User: The target is bovine spermadhesin Z13.

Target sequence: DSTDGLLVKDKYLCGDLYGEEYGVIFPYLGLKTECLWTIKMDPLYRILLTVRDVHENCNKESLEIIEGPPESSNSRKICDTSHAEYTSCTNTMTVKYTRKPNHPAPDFFLIFRRVL

Starting minibinder: NDDNIVALFLRFRDKDGREVSAKFHFFIKTGELELIKATGGPVPQSVIDRFADKLRAYFKEQQ

Here is the predicted structure of the unmutated complex.
Amino acid sequence: DSTDGLLVKDKYLCGDLYGEEYGVIFPYLGLKTECLWTIKMDPLYRILLTVRDVHENCNKESLEIIEGPPESSNSRKICDTSHAEYTSCTNTMTVKYTRKPNHPAPDFFLIFRRVL
Amino acid sequence: NDDNIVALFLRFRDKDGREVSAKFHFFIKTGELELIKATGGPVPQSVIDRFADKLRAYFKEQQ
Repeated sequence: DSTDGLLVKDKYLCGDLYGEEYGVIFPYLGLKTECLWTIKMDPLYRILLTVRDVHENCNKESLEIIEGPPESSNSRKICDTSHAEYTSCTNTMTVKYTRKPNHPAPDFFLIFRRVL
Repeated sequence: NDDNIVALFLRFRDKDGREVSAKFHFFIKTGELELIKATGGPVPQSVIDRFADKLRAYFKEQQ
């Protein structure tokens, strides 16, 4: 890309790429309406993702759990759940959050853990 | 592979409009935080405290 020399995190918008064995992500979008958080482990491992405190109005916002990198078509949507767990089929998992501009900030959080 | 430590990731925009990113270690047994890395500026203590309280509550449930 013509502009990408020092812009390491732009492709995740208000998210990032994570490789820690055990981590927690709290969303903080500021004015953004879309975030992508990608979790990637060494190839042998899988990911256990725990999603807490989802109070989504799926008419105005969307939380998607994507198997693999952000561009993967293998996804599922989550609405209104206090607790959910997902185990990845590969070493990569992506969470995508979108909202309409006037929707309040989300209050969910993500816990991820490396598993075999 | 330390079951007592979880990495906590925060990303927010401070009052000057600067994007702040931070990584902490959260110690499950004590509920304490250790700053590991921060970029863009200092992390407000009120933000740290809010999320630490949520984690303390979560891990207490798991005990």

All structures and effects on binding here are computed estimates, untested by experiment.

In the first round, is predicted binding lower or higher after the binder mutation V6Y?

Reply: Much lower. V6, in the binder's first strand, rests against target Y22, G23 and V24. Tyrosine retains only Y22, the pose shifts, and binder A7 loses its backbone hydrogen bond to that residue. The ring is probably too bulky for this strand pairing.

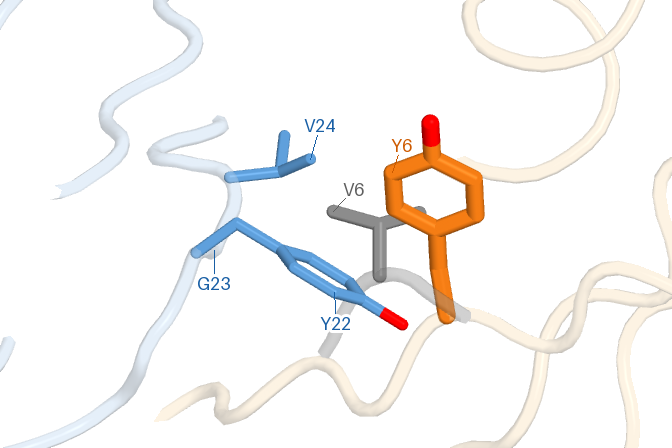
V6Y beside target Y22, G23 and V24, with the old side chain gray, the new one orange and target residues blue. The close-ups each come from a single predicted structure, whose polar contacts are dashed; the text goes by what most predictions agree on, which may be fewer bonds.

User: Would the R11K variant be a stronger or a weaker candidate?

Reply: Stronger, by prediction, so it becomes the template for further mutations. R11, in the first strand, hydrogen-bonds to the backbone of target G15. Lysine only grazes that area, while binder F12 gains contact with target L29. The shorter side chain may let its neighbor settle closer.

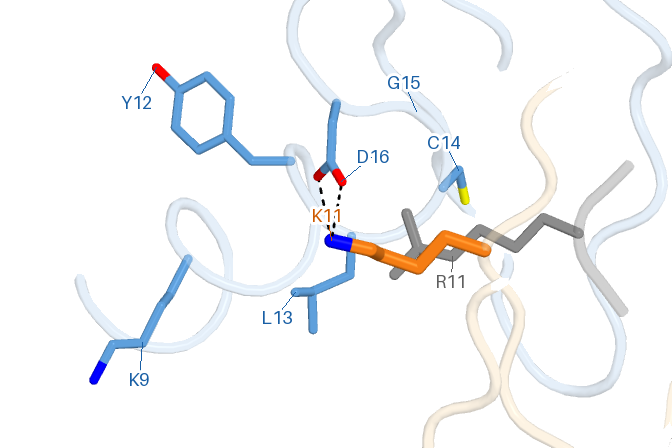
R11K near target C14, G15 and D16.

User: Is binding impaired by D3P?

Reply: Yes, severely, in the prediction. The binder's loop residue D3 forms a salt bridge with target R113, whereas proline finds no lasting partner. Binder A7 also loses its backbone bond to target Y22, so proline's rigidity may be disturbing the adjoining strand.

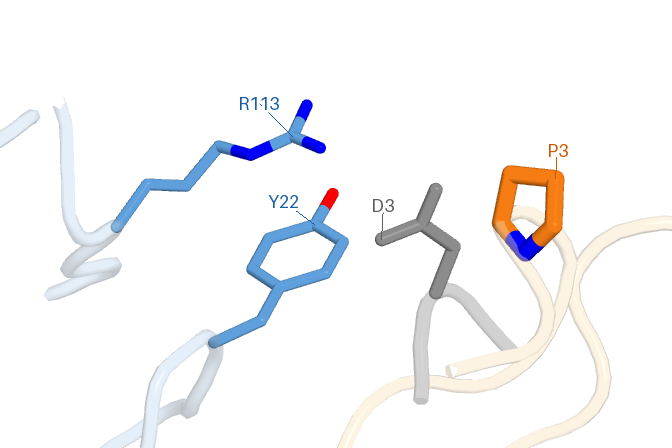
D3P with target Y22 and R113.

User: Do K23Y and L55V together push affinity up or down?

Reply: Far down, as modeled. In the template, second-strand K23 pairs with target E20, and helix residue L55 lies against target V24 and F26. The variant cannot be placed reliably, so its contacts are unknown and neither mutation can be singled out.

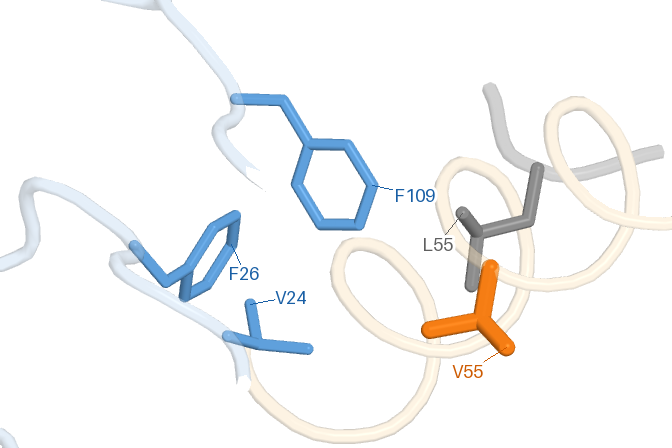
L55V with target V24, F26 and F109.

User: What would you anticipate from D3V with F12M?

Reply: Essentially no change in predicted binding, so the template stays. V3 trades the salt bridge to target R113 for contact with target Y22. First-strand F12 covers target Y28, L29 and G30, while methionine merely brushes Y28. New hydrogen bonds, including binder N1 to target R113, may compensate.

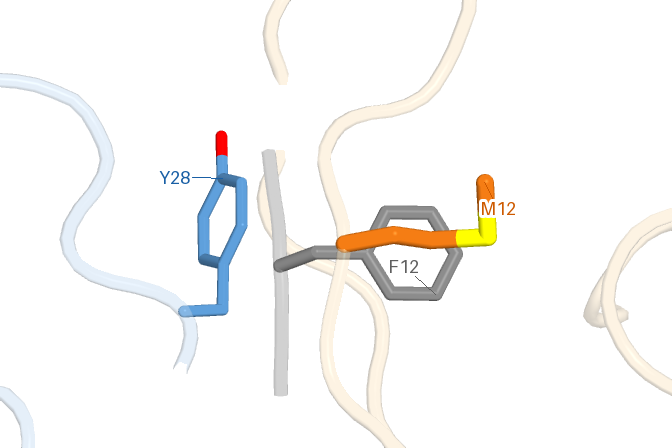
F12M near target Y28, with the old binder overlaid on the new pose.

User: What would you expect if F51L were tested against the target?

Reply: Expect much weaker binding. In the binder's helix, F51 touches target F26 and Y28, and leucine keeps only F26. Farther away, binder A7 loses its backbone bonds to target Y22 and V24. That disrupted pairing may be the cost, though the local contacts don't explain it.

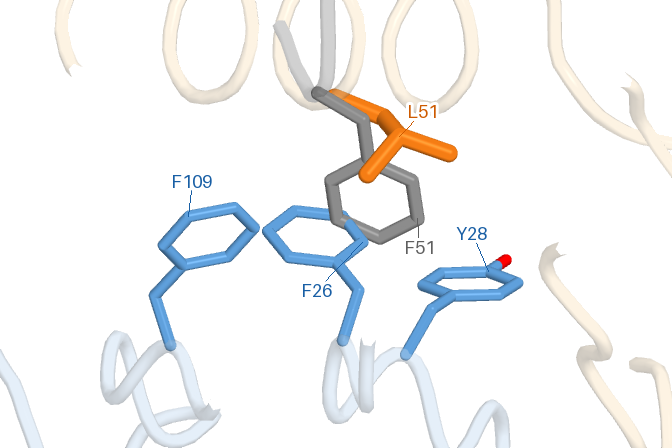
F51L among target F26, Y28 and F109.

User: Is binding lower or higher after L55F and E61Q?

Reply: Much lower, by prediction. In the template's helix, L55 meets target V24 and F26, and E61 forms a salt bridge with target R52. No dependable pose emerges for the variant. Crowding by the ring and loss of the charge are both plausible causes.

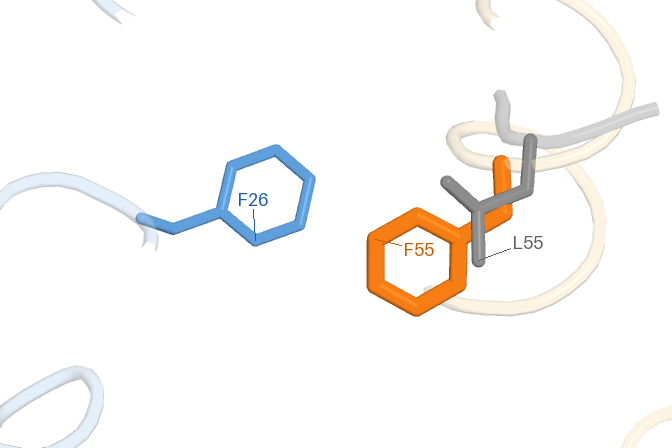
L55F near target F26, with the old binder overlaid on the new pose.

User: Would R13D with F51V make a stronger or a weaker candidate?

Reply: Stronger, the predictions suggest, and both enter the template. First-strand R13 holds a positive charge near target K32, and aspartate turns that likely repulsion into a salt bridge. V51 keeps target F26 but gives up Y28. The charge reversal is an appealing explanation, but this round doesn't isolate it.

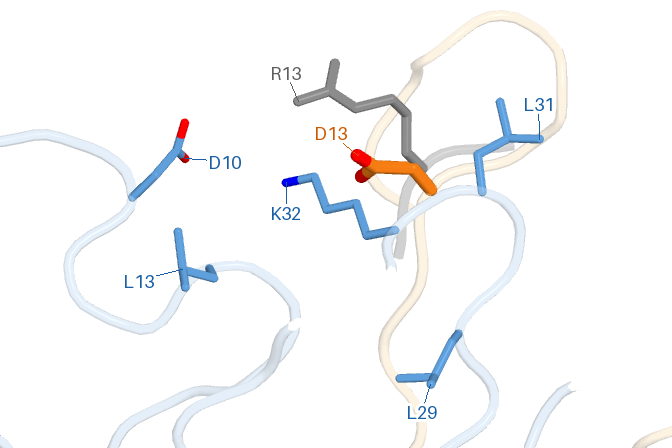
R13D near target L29, L31 and K32.

User: Is binding impaired by L8A with F59W?

Reply: No, it's predicted to be slightly enhanced, and both carry forward. First-strand L8 leans on target V24 and F26, which alanine hardly reaches. In the helix, W59 keeps phenylalanine's contact with target Y22 and adds V24. The larger ring may make up for the smaller strand residue.

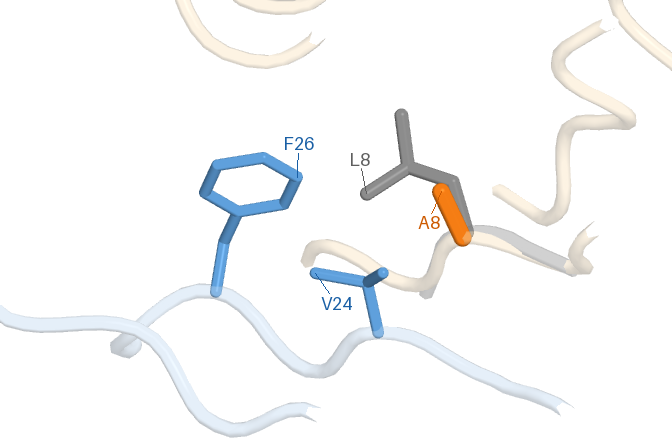
L8A beside target V24 and F26.

User: In your opinion, does L10I push affinity up or down?

Reply: Slightly up, as computed, making this the template. Both side chains sit against target F26 and L29 from the first strand, and binder R50 now reaches L29 too. Isoleucine's preference for strands may help, since the position's own partners are unchanged.

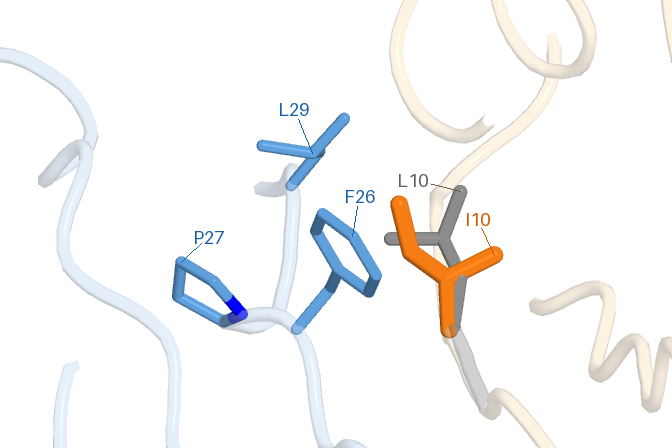
L10I with target F26, P27 and L29.

User: If you tried A7R, what outcome would you anticipate?

Reply: Essentially no change in modeled binding, and the template keeps A7. Arginine preserves the first strand's backbone bonds to target Y22 and V24 and adds contact with target E20. This position seems to work mainly through its backbone.

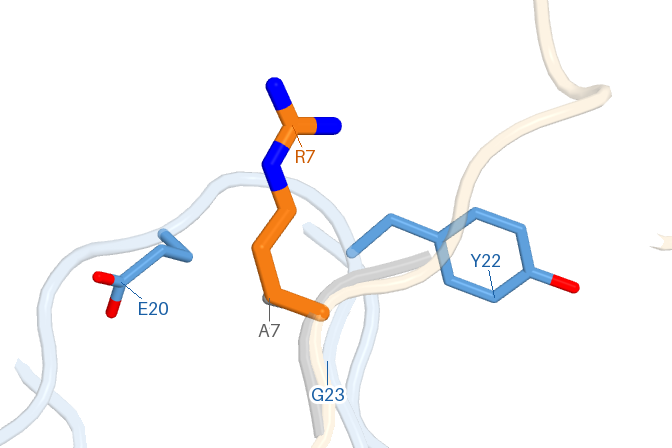
A7R near target E20, Y22 and G23.

User: What would you expect from F9V with I28L?

Reply: Expect weaker binding. First-strand F9 lies against target Y18 and E20; valine keeps the backbone bonds but exchanges E20 for target I25. In a binder loop, L28 only skims target Y22, where I28 fits snugly. Binder K11 also loses a salt bridge it has by now formed with target D16. Looser packing at either site could be responsible.

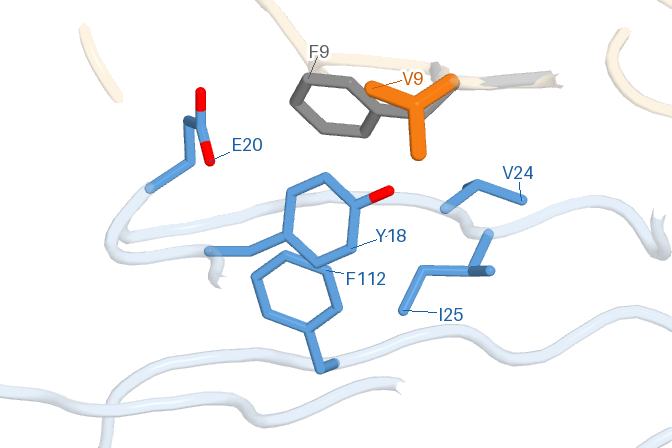
F9V among target Y18, E20 and I25.

User: Is binding lower or higher after W59I?

Reply: Neither; it's predicted to be about the same, so W59 stays. Tryptophan touches target Y22 and V24, while isoleucine makes no persistent contact. Either that packing matters little, or a new salt bridge from binder K11 to target D10 offsets the loss.

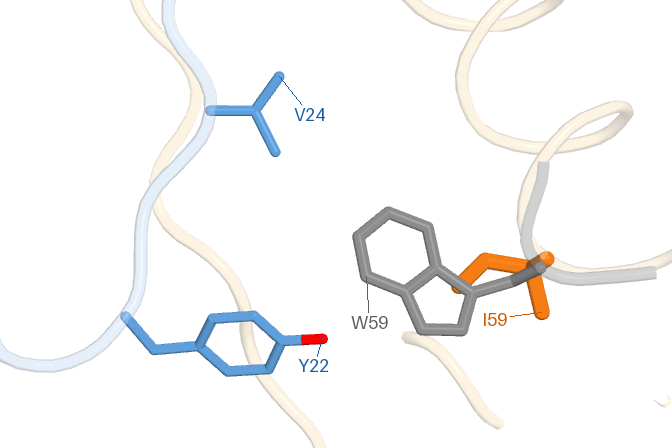
W59I beside target Y22 and V24.

User: Would K23R be a stronger or a weaker candidate?

Reply: Neither; it's modeled as equivalent and isn't adopted. Lysine and arginine both form the salt bridge with target E20, so either positive side chain appears to serve.

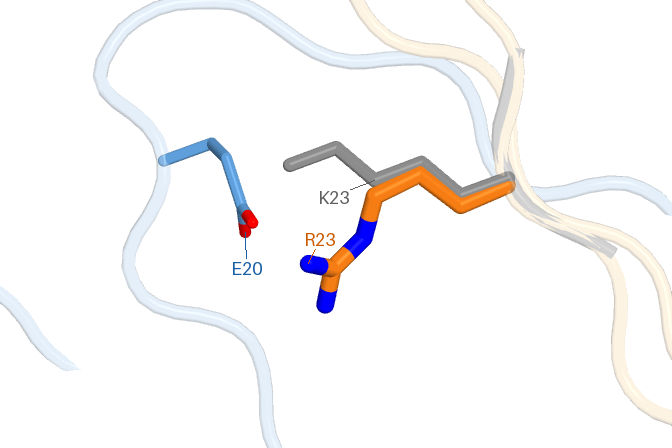
K23R with target E20.

User: Is binding impaired by A7V?

Reply: No, predicted binding is preserved, and the template stands. Valine keeps alanine's backbone bonds to target Y22 and V24. It also touches target E20, which loses its salt bridge with binder K23, possibly an even trade.

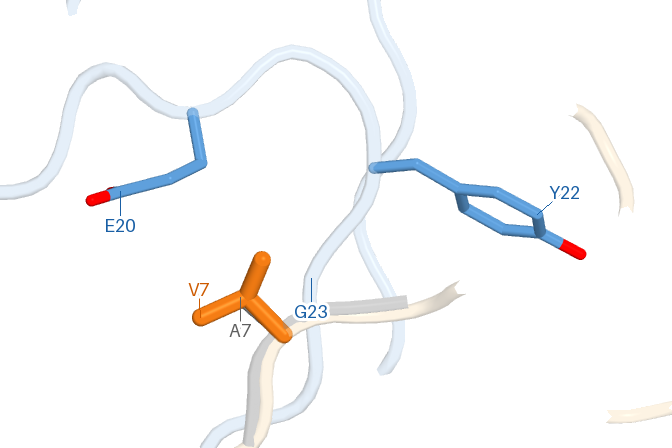
A7V near target E20, Y22 and G23.

User: Do K11W and Y58V move affinity up or down?

Reply: Sharply down, by prediction. Tryptophan reaches target Y18, I25, Y28 and W37, but sacrifices lysine's salt bridge to target D16 and hydrogen bond to target G15. In the helix, Y58 spans target R52, F109 and I111, while valine retains only F109. Either loss could outweigh the added packing.

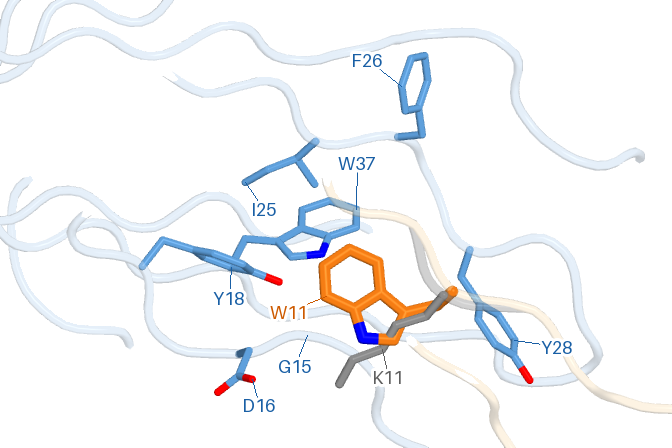
K11W among target G15, D16, Y18, I25, Y28 and W37.

User: What outcome would you anticipate for A7I with Y58F?

Reply: Essentially no predicted change, so neither is kept. I7 maintains the backbone bonds and adds contact with target E20. F58 covers target R52, F109 and I111 just as tyrosine does, suggesting that the hydroxyl is dispensable.

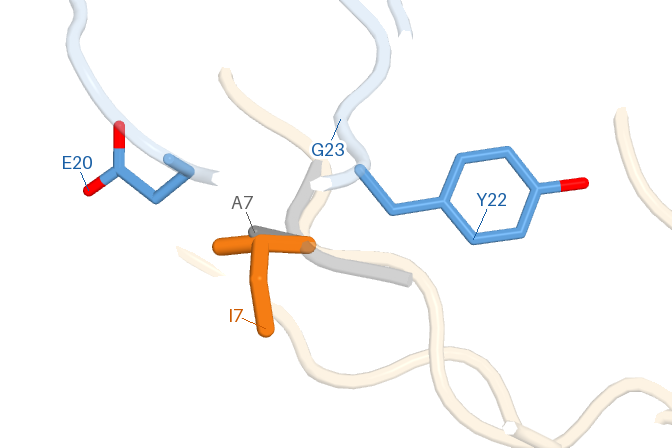
A7I near target E20, Y22 and G23.

User: What would you expect if F9L and D13Y were tested?

Reply: Expect far weaker binding. L9 keeps target Y18 and E20 and adds F112, but loses its backbone bond to target F26. In the template, D13 hydrogen-bonds to target Y28, L29 and L31; tyrosine instead pairs with the backbone of target Y28 and G30. Binder I10 also leaves target F26 and L29. The strand seems displaced, though either mutation could be the cause.

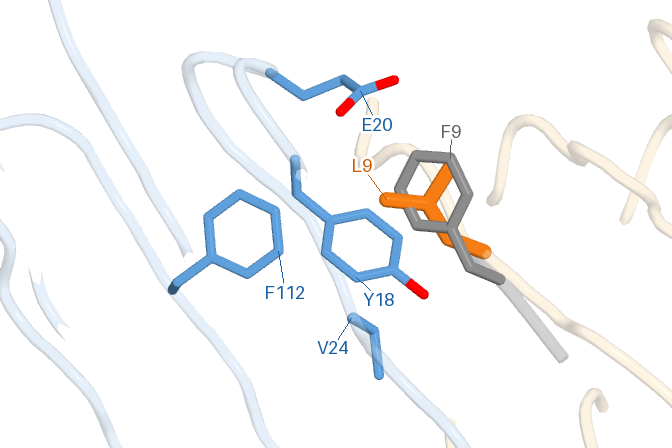
F9L among target Y18, E20 and F112.

User: Is binding lower or higher after V6D and F9R?

Reply: Lower, as modeled. D6 gains hydrogen bonds to the target backbone, but loses valine's contact with target G23 and brings negative charge near target E21. R9 keeps target Y18 and replaces packing against target E20 with a salt bridge. The new polar contacts may not repay the repulsion and the cost of shedding water.

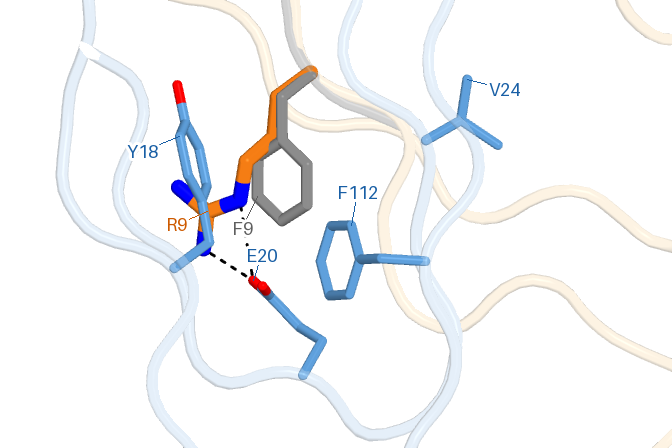
F9R among target Y18, E20 and F112.

User: Which design ranks best overall?

Reply: The template carrying L8A, L10I, R11K, R13D, F51V and F59W. It is predicted to bind far better than the start, with a confidently modeled interface.

Final sequence: NDDNIVAAFIKFDDKDGREVSAKFHFFIKTGELELIKATGGPVPQSVIDRVADKLRAYWKEQQ

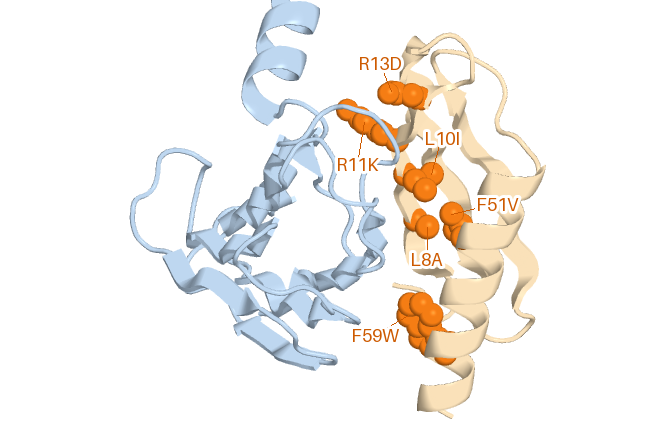
The final complex, with the target pale blue, the binder pale orange and side chains that differ from the start as orange spheres.

User: What does this target want from a binder?

Reply: The predictions favor a strand whose backbone pairs with target Y22, V24, F26 and L29 through binder positions 7, 9, 11 and 13. Along it, they prefer compact V6, aromatic F9 against target Y18, and branched I10 against target F26 and L29. Binder K11 complements target D16, and binder D13 suits the loop near target K32. Position 7 accepts varied side chains.

In the binder's helix, they favor L55 against target V24 and F26, and an aromatic ring at 58 over target R52, F109 and I111. Salt bridges from binder K54 to target D53 and D107, and from binder E61 to target R52, border that patch. Position 59 is tolerant, while 51 is less predictable: leucine fares badly, yet valine is accepted alongside R13D.

The predictions argue against proline at 3, a bulky ring at 6, and generally anything that loosens the strand pairing. Replacing F9 or L55, or putting large aromatics at 11 or 13, also looks risky, though that evidence comes only from paired mutations.